Client: A loop threonine on the ribosomal silencing factor RsfS, from Eubacteriales, meets both chains of my starting antibody Fv. What does the surface around it want from a binder?

The target sequence is: MTSLELAKEAAKILDSKKGIDIQAIGVREVTTLADYFVIAAGGSGTQVKALADEVEFQFKQLGISPNHIEGHRSNTWILLDYGNVVVHVFLKETRDFYDLERLWQDGEQIDLSSVLE

The starting design is: VH: EVQLLESGGGLVQPGGSLRLSCAASGFTFSLFAMSWVRQAPGKGLEWVSSIRGSSGTTYYADSVKGRFTISRDNSKNTLYLQMNSLRAEDTAVYYCARLGFFGSLDPEYQPVWGQGTTVTVSS VL: QAVLTQPASLSASPGASASLTCTLRSGISVGRYAIYWYQQKPGSPPQYLLRYQSDYNKQQGSGVPSRFSGSKDASANAGILLISGLQSEDEADYYCMIEHRRNEVFGGGTKLTVL

Folding the sequences together gives this model.
């Protein structure tokens, strides 16, 4: 499974659990640390955790384990590191405070229209 | 605890070659990007090259492209820098560095530096 | 024109605060970069202090006292390292760094003297 295919699969999983404002950003030309970021929001800390847990669960069914999972500030930001793909789930109401999109805004926006409903 | 130990520095004539090694311990080496950063006598820090963890993708400063090769052996927890066509301006202390994991707030995923090995390029 | 500019030296008294600046070149916005800070004492390798993107996206290095903190001054296009309650052991060279177009780019360094 390519890094792009994995990023799209993460976006599909997040969409299936009603993740908000789902984006995938190609960062290979911006940073040495990953190929793609997948970003979504949840409406509550409980939903943020549920979204992250679903990605982890579904990827485990594919035989894919994370290198690292990190939760920030009572699940207002959860990070799942899958090597070349990193998944970020934010609480929608505080998402802008983490300033992540501005940090990576020079990345390539990936067309998710084929995988989102 | 995380440790990085460089070796292989020395005196070499212009045009010569040298291979630096960096032995890593205390962390899962294959998960981390690694870099070489040099510091000429009395000067600041200059990035030389980086290599990603398991993918092995490499990146070079313009000043060393075509002359230096970064590599890693994850089975030996060792980072390498092959330096060819050395010039006087390559004289520096060379540091091995573990890059921090992007976006992490966990201190165990922070940047770490080795002790350095000295390369002198002189006639 | 250097990508990152730091003053070459700064002096401050024990117990006071020092504010070390790291200014990005015109055309490169400080808001788009996490600013890394390193301390280097004579004869020693650099040591990681902290990384700052925003108050909600920052990391303190392991064992680094809370009197070291990061910030940004958007109007000056600069990252800031604040050292409060200065101690004699804080006398060192301080480097800022950003990852710019996949390159690690360092500032020229600031020598902090604690008088």
């Amino acid at each position: 499974m390519t890094s792009l295919e994995l990023a799209k699969e993460a976006a599909k999983i997040l969409d299936s659990k009603k993740g908000i404002d789902i984006q995938a950003i190609g960062v290979r030309e911006v940073t040495t640390l990953a190929d793609y970021f997948v970003i979504a929001a949840g409406g509550s800390g409980t939903q943020v955790k549920a979204l992250a847990d679903e990605v982890e669960f579904q990827f485990k069914q594919l035989g894919i384990s994370p290198n690292h999972i990190e939760g920030h500030r009572s699940n207002t930001w959860i990070l799942l590191d899958y090597g070349n793909v990193v998944v970020h789930v934010f609480l929608k109401e505080t998402r802008d405070f983490y300033d992540l999109e501005r940090l990576w805004q020079d990345g390539e926006q990936i067309d998710l229209s084929s995988v989102l409903e | 605890e995380v440790q990085l130990l460089e070796s292989g520095g020395g005196l070499v004539q212009p045009g010569g070659s040298l291979r630096l090694s960096c032995a890593a311990s205390g962390f899962t080496f294959s998960l981390f990007a690694m870099s070489w950063v040099r510091q000429a006598p009395g000067k600041g820090l200059e990035w030389v090259s980086s290599i990603r963890g398991s993918s092995g993708t490499t990146y070079y400063a313009d000043s060393v492209k075509g002359r230096f090769t970064i590599s890693r052996d994850n089975s030996k927890n060792t980072l390498y820098l092959q330096m060819n066509s050395l010039r006087a301006e390559d004289t520096a202390v060379y540091y091995c560095a573990r890059l921090g994991f992007f976006g992490s707030l966990d201190p165990e995923y922070q940047p770490v530096w080795g002790q350095g090995t000295t390369v002198t390029v002189s006639s | 024109q250097a990508v990152l500019t730091q003053p070459a030296s700064l002096s401050a008294s024990p117990g006071a605060s020092a504010s070390l600046t790291c200014t990005l070149r015109s055309g490169i916005s400080v808001g788009r970069y996490a600013i890394y800070w390193y301390q280097q004492k004579p004869g020693s390798p650099p040591q990681y202090l902290l990384r700052y993107q925003s108050d909600y996206n920052k990391q303190q290095g392991s064992g680094v006292p809370s009197r070291f903190s990061g910030s940004k001054d958007a109007s000056a296009n600069a990252g800031i390292l604040l050292i409060s309650g200065l101690q004699s052991e804080d006398e060192a060279d301080y480097y800022c760094m950003i990852e710019h177009r996949r390159n690690e780019v360092f500032g020229g360094g600031t020598k902090l003297t604690v008088l």

Consultant: Every structure and outcome here is a model's prediction, plausible but unconfirmed by measurement. Numbering runs sequentially along each chain, and antibody residues are marked VH or VL.

Client: What happens with VH F102P, VH D106S and VL Q53L together?

Consultant: Predicted affinity is about the same, so the start remains the working design. VH Pro102 keeps the phenylalanine's contact with target Leu33 but loses His88 and Trp104. VL Leu53 still rests against target Leu103, without the hydrogen bond to Asp99. VH Ser106 retains the bond to target Glu70, which comes from its backbone. The lost contacts do not explain the even result.

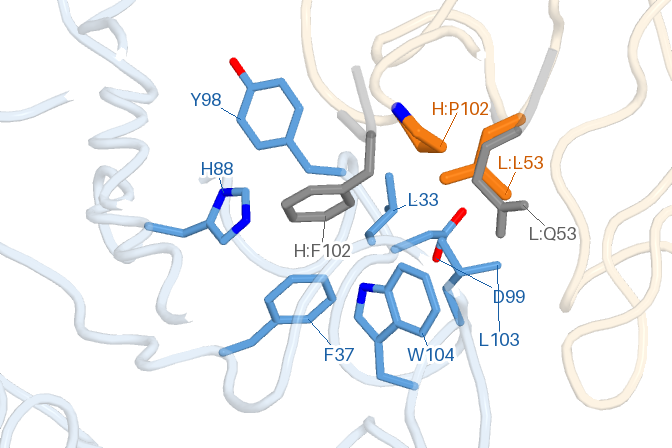
VH F102P and VL Q53L near target Leu33, His88, Asp99 and Leu103, with old side chains gray, new ones orange and target residues blue. These views use one predicted model apiece and draw its polar contacts as dashes; the discussion ignores those that don't recur across predictions.

Client: And VH L99Y?

Consultant: Predicted binding hardly changes, and the replacement is dropped. The leucine only grazes target Thr32, whereas tyrosine lies against Thr32 and Leu33, and the backbone of VL Arg102 gains a hydrogen bond to target Thr32. These additions bring no evident benefit.

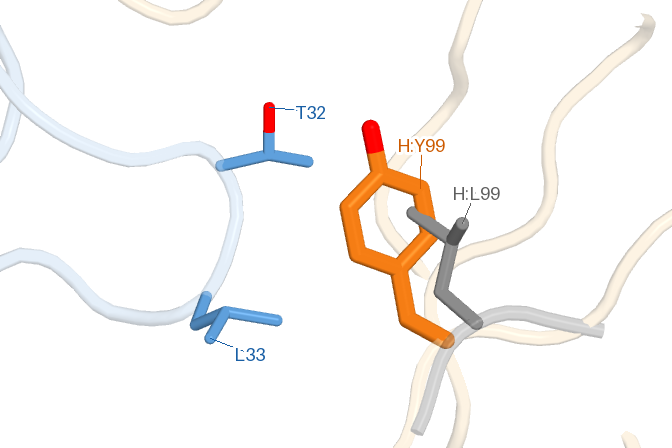
VH L99Y beside target Thr32 and Leu33.

Client: What about VH G103Y?

Consultant: Predicted affinity increases, and this mutant becomes the working design. The glycine, in CDR-H3, only skims target His72, Trp77 and Leu79. Tyrosine settles against target Leu33, Phe37, Leu79, Val86 and His88, while VH Phe101 gives up its contact with Leu79. The ring probably covers a largely hydrophobic patch that glycine, lacking a side chain, cannot fill.

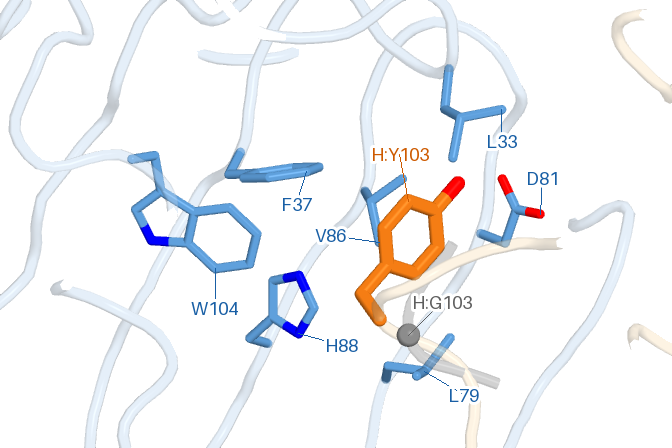
VH G103Y among target Leu33, Phe37, Leu79, Val86 and His88.

Client: How does VL E104Y fare?

Consultant: It is expected to help and is carried forward. The CDR-L3 glutamate has no lasting target contact, and tyrosine only brushes target Thr32 and Leu33. VH Asp106 also comes close to the like-charged target Glu70, so the contacts explain little. Removing a negative charge near an acidic target loop may contribute.

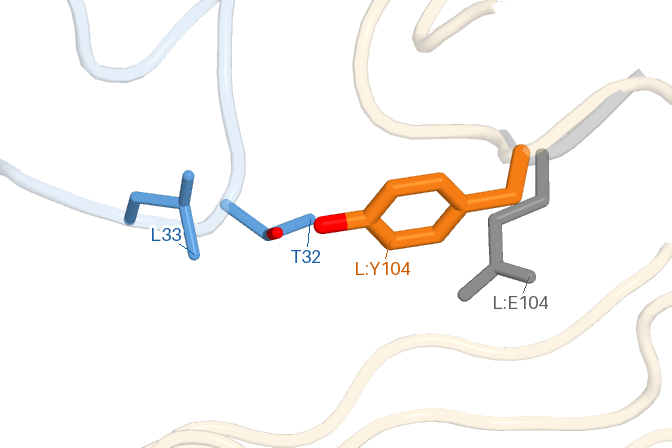
VL E104Y next to target Thr32 and Leu33.

Client: Suppose we combine VH Y59G, VH S104I and VL S54T.

Consultant: Predicted affinity falls, so the working design stays. Glycine at VH 59 removes the ring that lies against target Thr32. VH Ile104 trades serine's hydrogen bond to target Glu70 for packing with His68 and Leu79. VL Thr54 keeps the bond to the backbone of target Phe97, loses the one to Tyr98 and touches Asp99. VH Phe102 and VH Leu105 also lose target Phe37 and Trp77, respectively. No single replacement can be blamed.

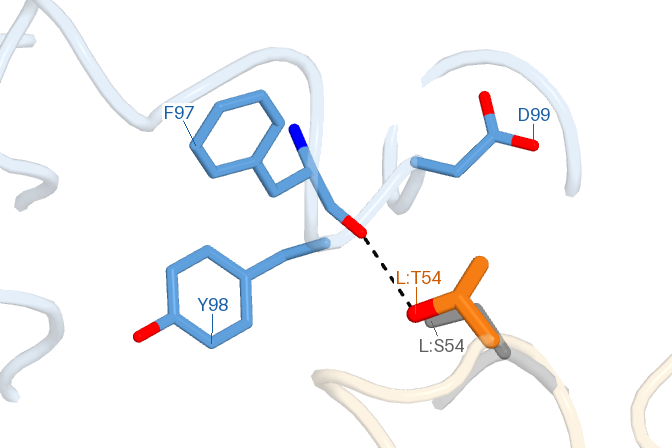
VL S54T with target Phe97, Tyr98 and Asp99.

Client: What of VH L31N, VH A33V and VH F101N?

Consultant: This mutant is a better predicted binder, and all three replacements enter the working design. In CDR-H1, VH Asn31 keeps leucine's contact with target Asn67 and adds a hydrogen bond to its backbone. VH Val33 sits against target Leu33, which alanine scarcely reaches. VH Asn101 touches that same leucine, as the phenylalanine does in the preceding design. Nearby, VH Arg52 exchanges packing with target Thr32 for a bond to the Ala34 backbone. The added bonds and closer fit plausibly help, but their shares cannot be separated.

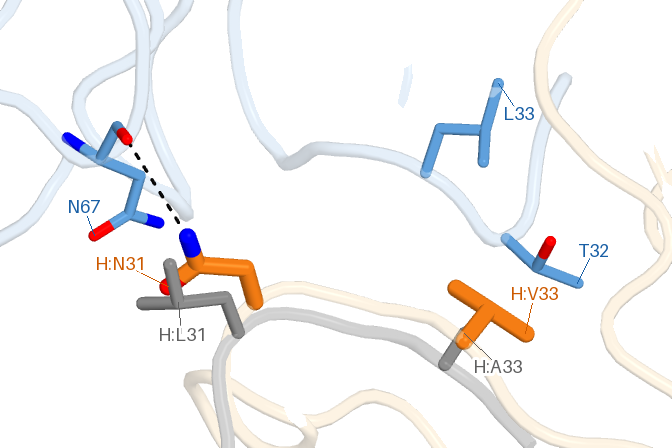
VH L31N and VH A33V with target Thr32, Leu33 and Asn67.

Client: Does VL Y104M change anything?

Consultant: Predicted affinity holds steady, and tyrosine stays. In the current working design, VL Tyr104 hydrogen-bonds to target Thr32, while methionine simply leans on it. The hydroxyl seems dispensable, with either large, uncharged side chain serving.

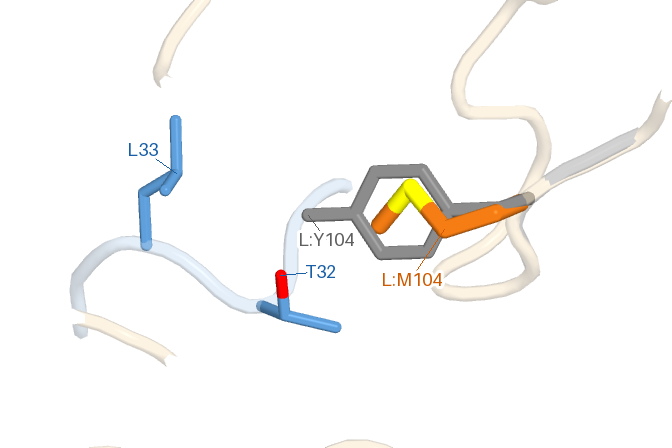
VL Y104M beside target Thr32 and Leu33.

Client: And VL R32L, in CDR-L1?

Consultant: It is predicted to bind about as well, and is not adopted. Leucine loses arginine's salt bridge to target Asp106 and hydrogen bond to Gln105, but keeps contact with target Arg102 and Gln105 and adds Glu101. VL Tyr33 and VL Glu99 also pick up contacts with target Arg102, which may offset the losses.

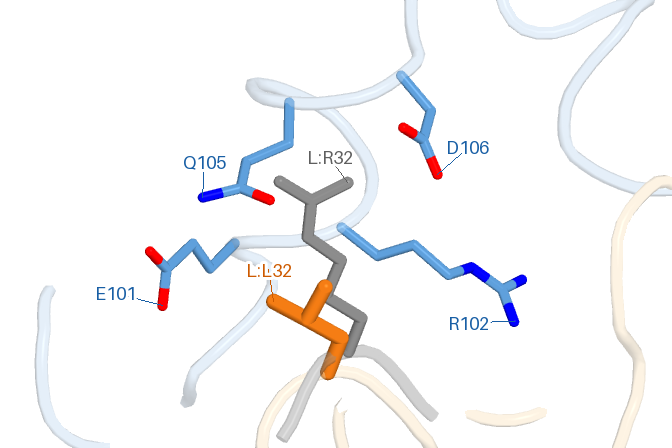
VL R32L near target Glu101, Arg102, Gln105 and Asp106.

Client: What does VL R102N do?

Consultant: Predicted affinity is essentially unchanged, so arginine remains. The salt bridge from this CDR-L3 position to target Glu29 disappears. Asparagine preserves the packing with target Glu29 and Thr31 and the backbone-to-backbone bond with Val30, and adds bonds to the backbones of Arg28, Thr31 and Thr32. A positive charge appears optional here.

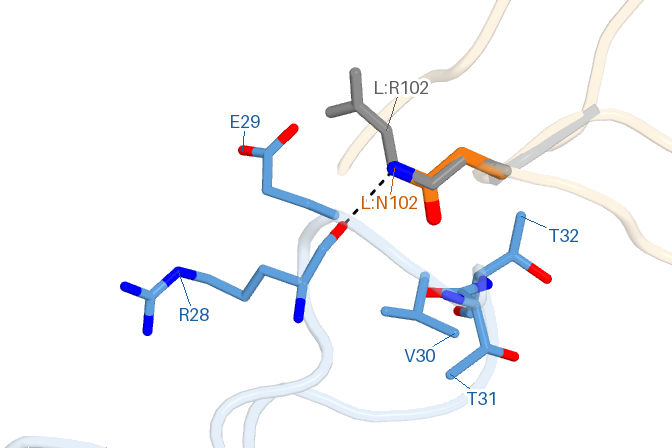
VL R102N along the target loop from Arg28 to Thr32.

Client: How about VL E99A?

Consultant: Predicted affinity decreases sharply, and the glutamate is kept. From CDR-L3, it nestles against target Thr31 and Thr32, hydrogen-bonding to both side chains and to the Thr32 backbone. Alanine holds none of these contacts, and VL Arg102 also loses its hold on target Val30 and Thr31. A carboxylate is well suited to accepting bonds from hydroxyls and backbone amides, so it probably anchors this loop.

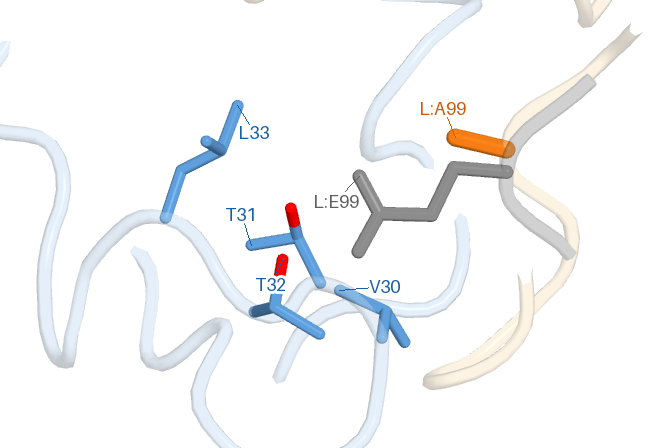
VL E99A facing target Val30, Thr31, Thr32 and Leu33.

Client: What is the effect of VL N57V?

Consultant: There is little predicted difference in binding, and the working design stands. This CDR-L2 asparagine touches target Tyr98 and bonds to its backbone. Valine loses the bond but contacts both Tyr98 and Leu100. Among other shifts, VL Gln53 loses a bond to target Asp99. Nonpolar contact may compensate for the polar losses.

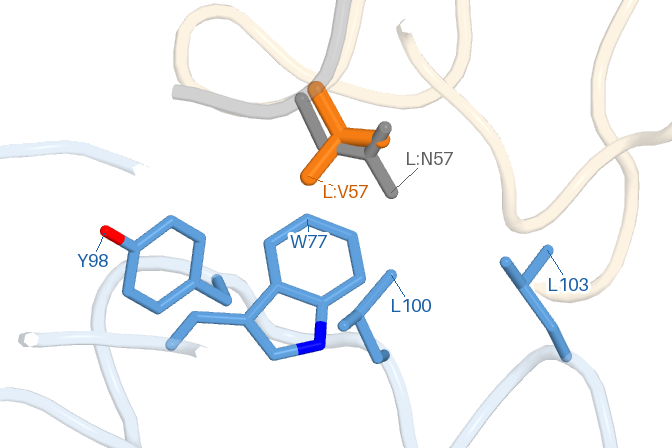
VL N57V among target Trp77, Tyr98, Leu100 and Leu103.

Client: And VH R52Y with VH L105Q and VL Q53H?

Consultant: By the model, that mutant is far less likely to bind, and it is set aside. VH Arg52, in CDR-H2, forms a salt bridge with target Asp35 and bonds to Asn84 and the backbones of Thr32 and Ala34. Tyrosine merely rests on Thr32. VH Gln105 retains leucine's contacts with target Glu70 and His72, while VL His53 keeps one of two bonds to target Asp99. VH Asn31, VH Val33 and VL Arg102 each lose a contact too. Losing the arginine's network is the likeliest cause, though no mutant isolates it.

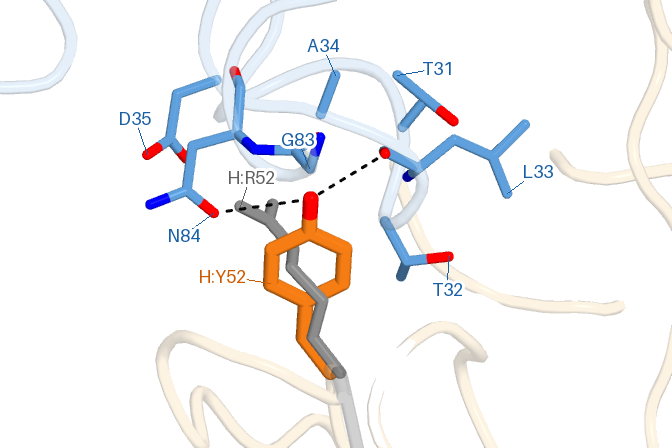
VH R52Y near target Thr32, Ala34, Asp35 and Asn84.

Client: What happens with VL R102D?

Consultant: It is expected to hurt and is not taken forward. Aspartate only grazes the target loop, losing arginine's salt bridge to Glu29, its packing with Glu29 and Thr31, and the backbone bond to Val30. Since the similarly sized asparagine is tolerated, repulsion from target Glu29 is a reasonable inference.

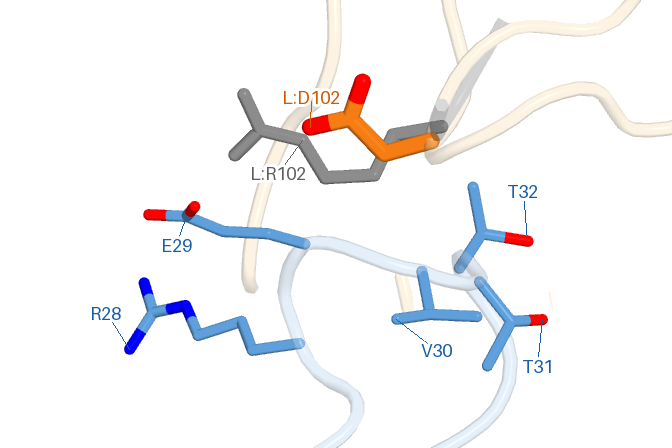
VL R102D with target Arg28, Glu29, Val30, Thr31 and Thr32.

Client: And VL R102I?

Consultant: Predicted affinity stays about level, and arginine is retained. Isoleucine lies against target Glu29 and Thr31 with neither the salt bridge nor the Val30 bond. That packing is common to all three tolerated residues, suggesting it matters more than either polar interaction.

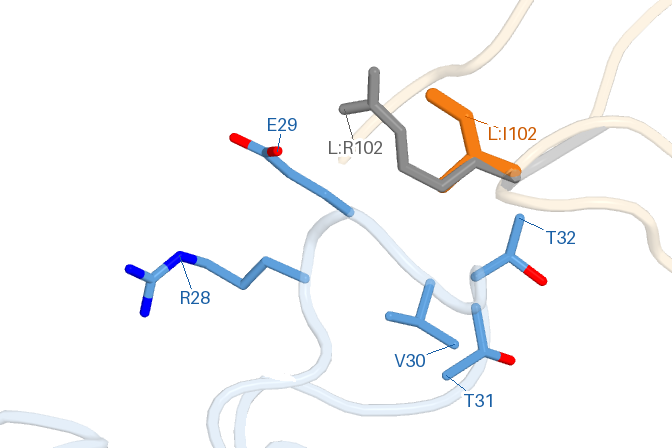
VL R102I alongside target Glu29, Val30 and Thr31.

Client: Which design comes out best overall?

Consultant: The one carrying VH L31N, VH A33V, VH F101N, VH G103Y and VL E104Y. It is a far better predicted binder than the start, with a confidently modelled interface.

Its sequence is: VH: EVQLLESGGGLVQPGGSLRLSCAASGFTFSNFVMSWVRQAPGKGLEWVSSIRGSSGTTYYADSVKGRFTISRDNSKNTLYLQMNSLRAEDTAVYYCARLGNFYSLDPEYQPVWGQGTTVTVSS VL: QAVLTQPASLSASPGASASLTCTLRSGISVGRYAIYWYQQKPGSPPQYLLRYQSDYNKQQGSGVPSRFSGSKDASANAGILLISGLQSEDEADYYCMIEHRRNYVFGGGTKLTVL

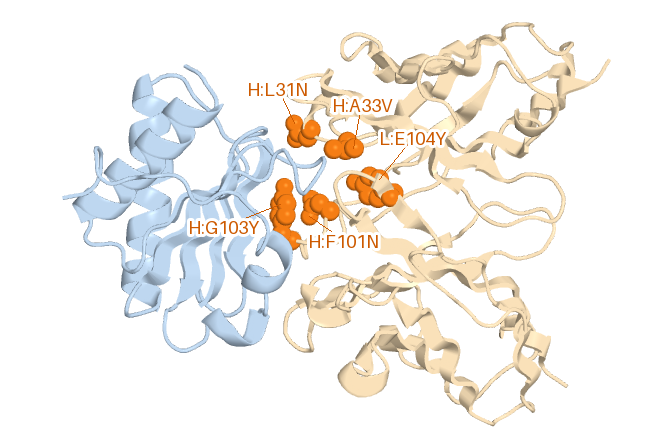
The whole final complex, with the target pale blue, the binder pale orange and side chains that differ from the start as orange spheres.

Client: So what does this target want?

Consultant: The predictions favor a polar grip on the target loop from Thr31 to Asp35. Glutamate at VL 99 has the clearest support, and arginine at VH 52 probably secures the rest. They also favor tyrosine at VH 103, over the hydrophobic patch around target Leu33, Phe37 and Val86, and a large, uncharged residue at VL 104. Asparagines at VH 31 and VH 101 with valine at VH 33 are favored as a set.

VL 32 and VL 57 tolerate the nonpolar replacements tried, and VL 102 accepts arginine, asparagine or isoleucine. For predicted affinity, avoid aspartate at VL 102 and trimming VL Glu99 to alanine. Be wary of replacing VH Arg52, VH Tyr59, VH Ser104 or VL Ser54, although the evidence there comes only from combined replacements.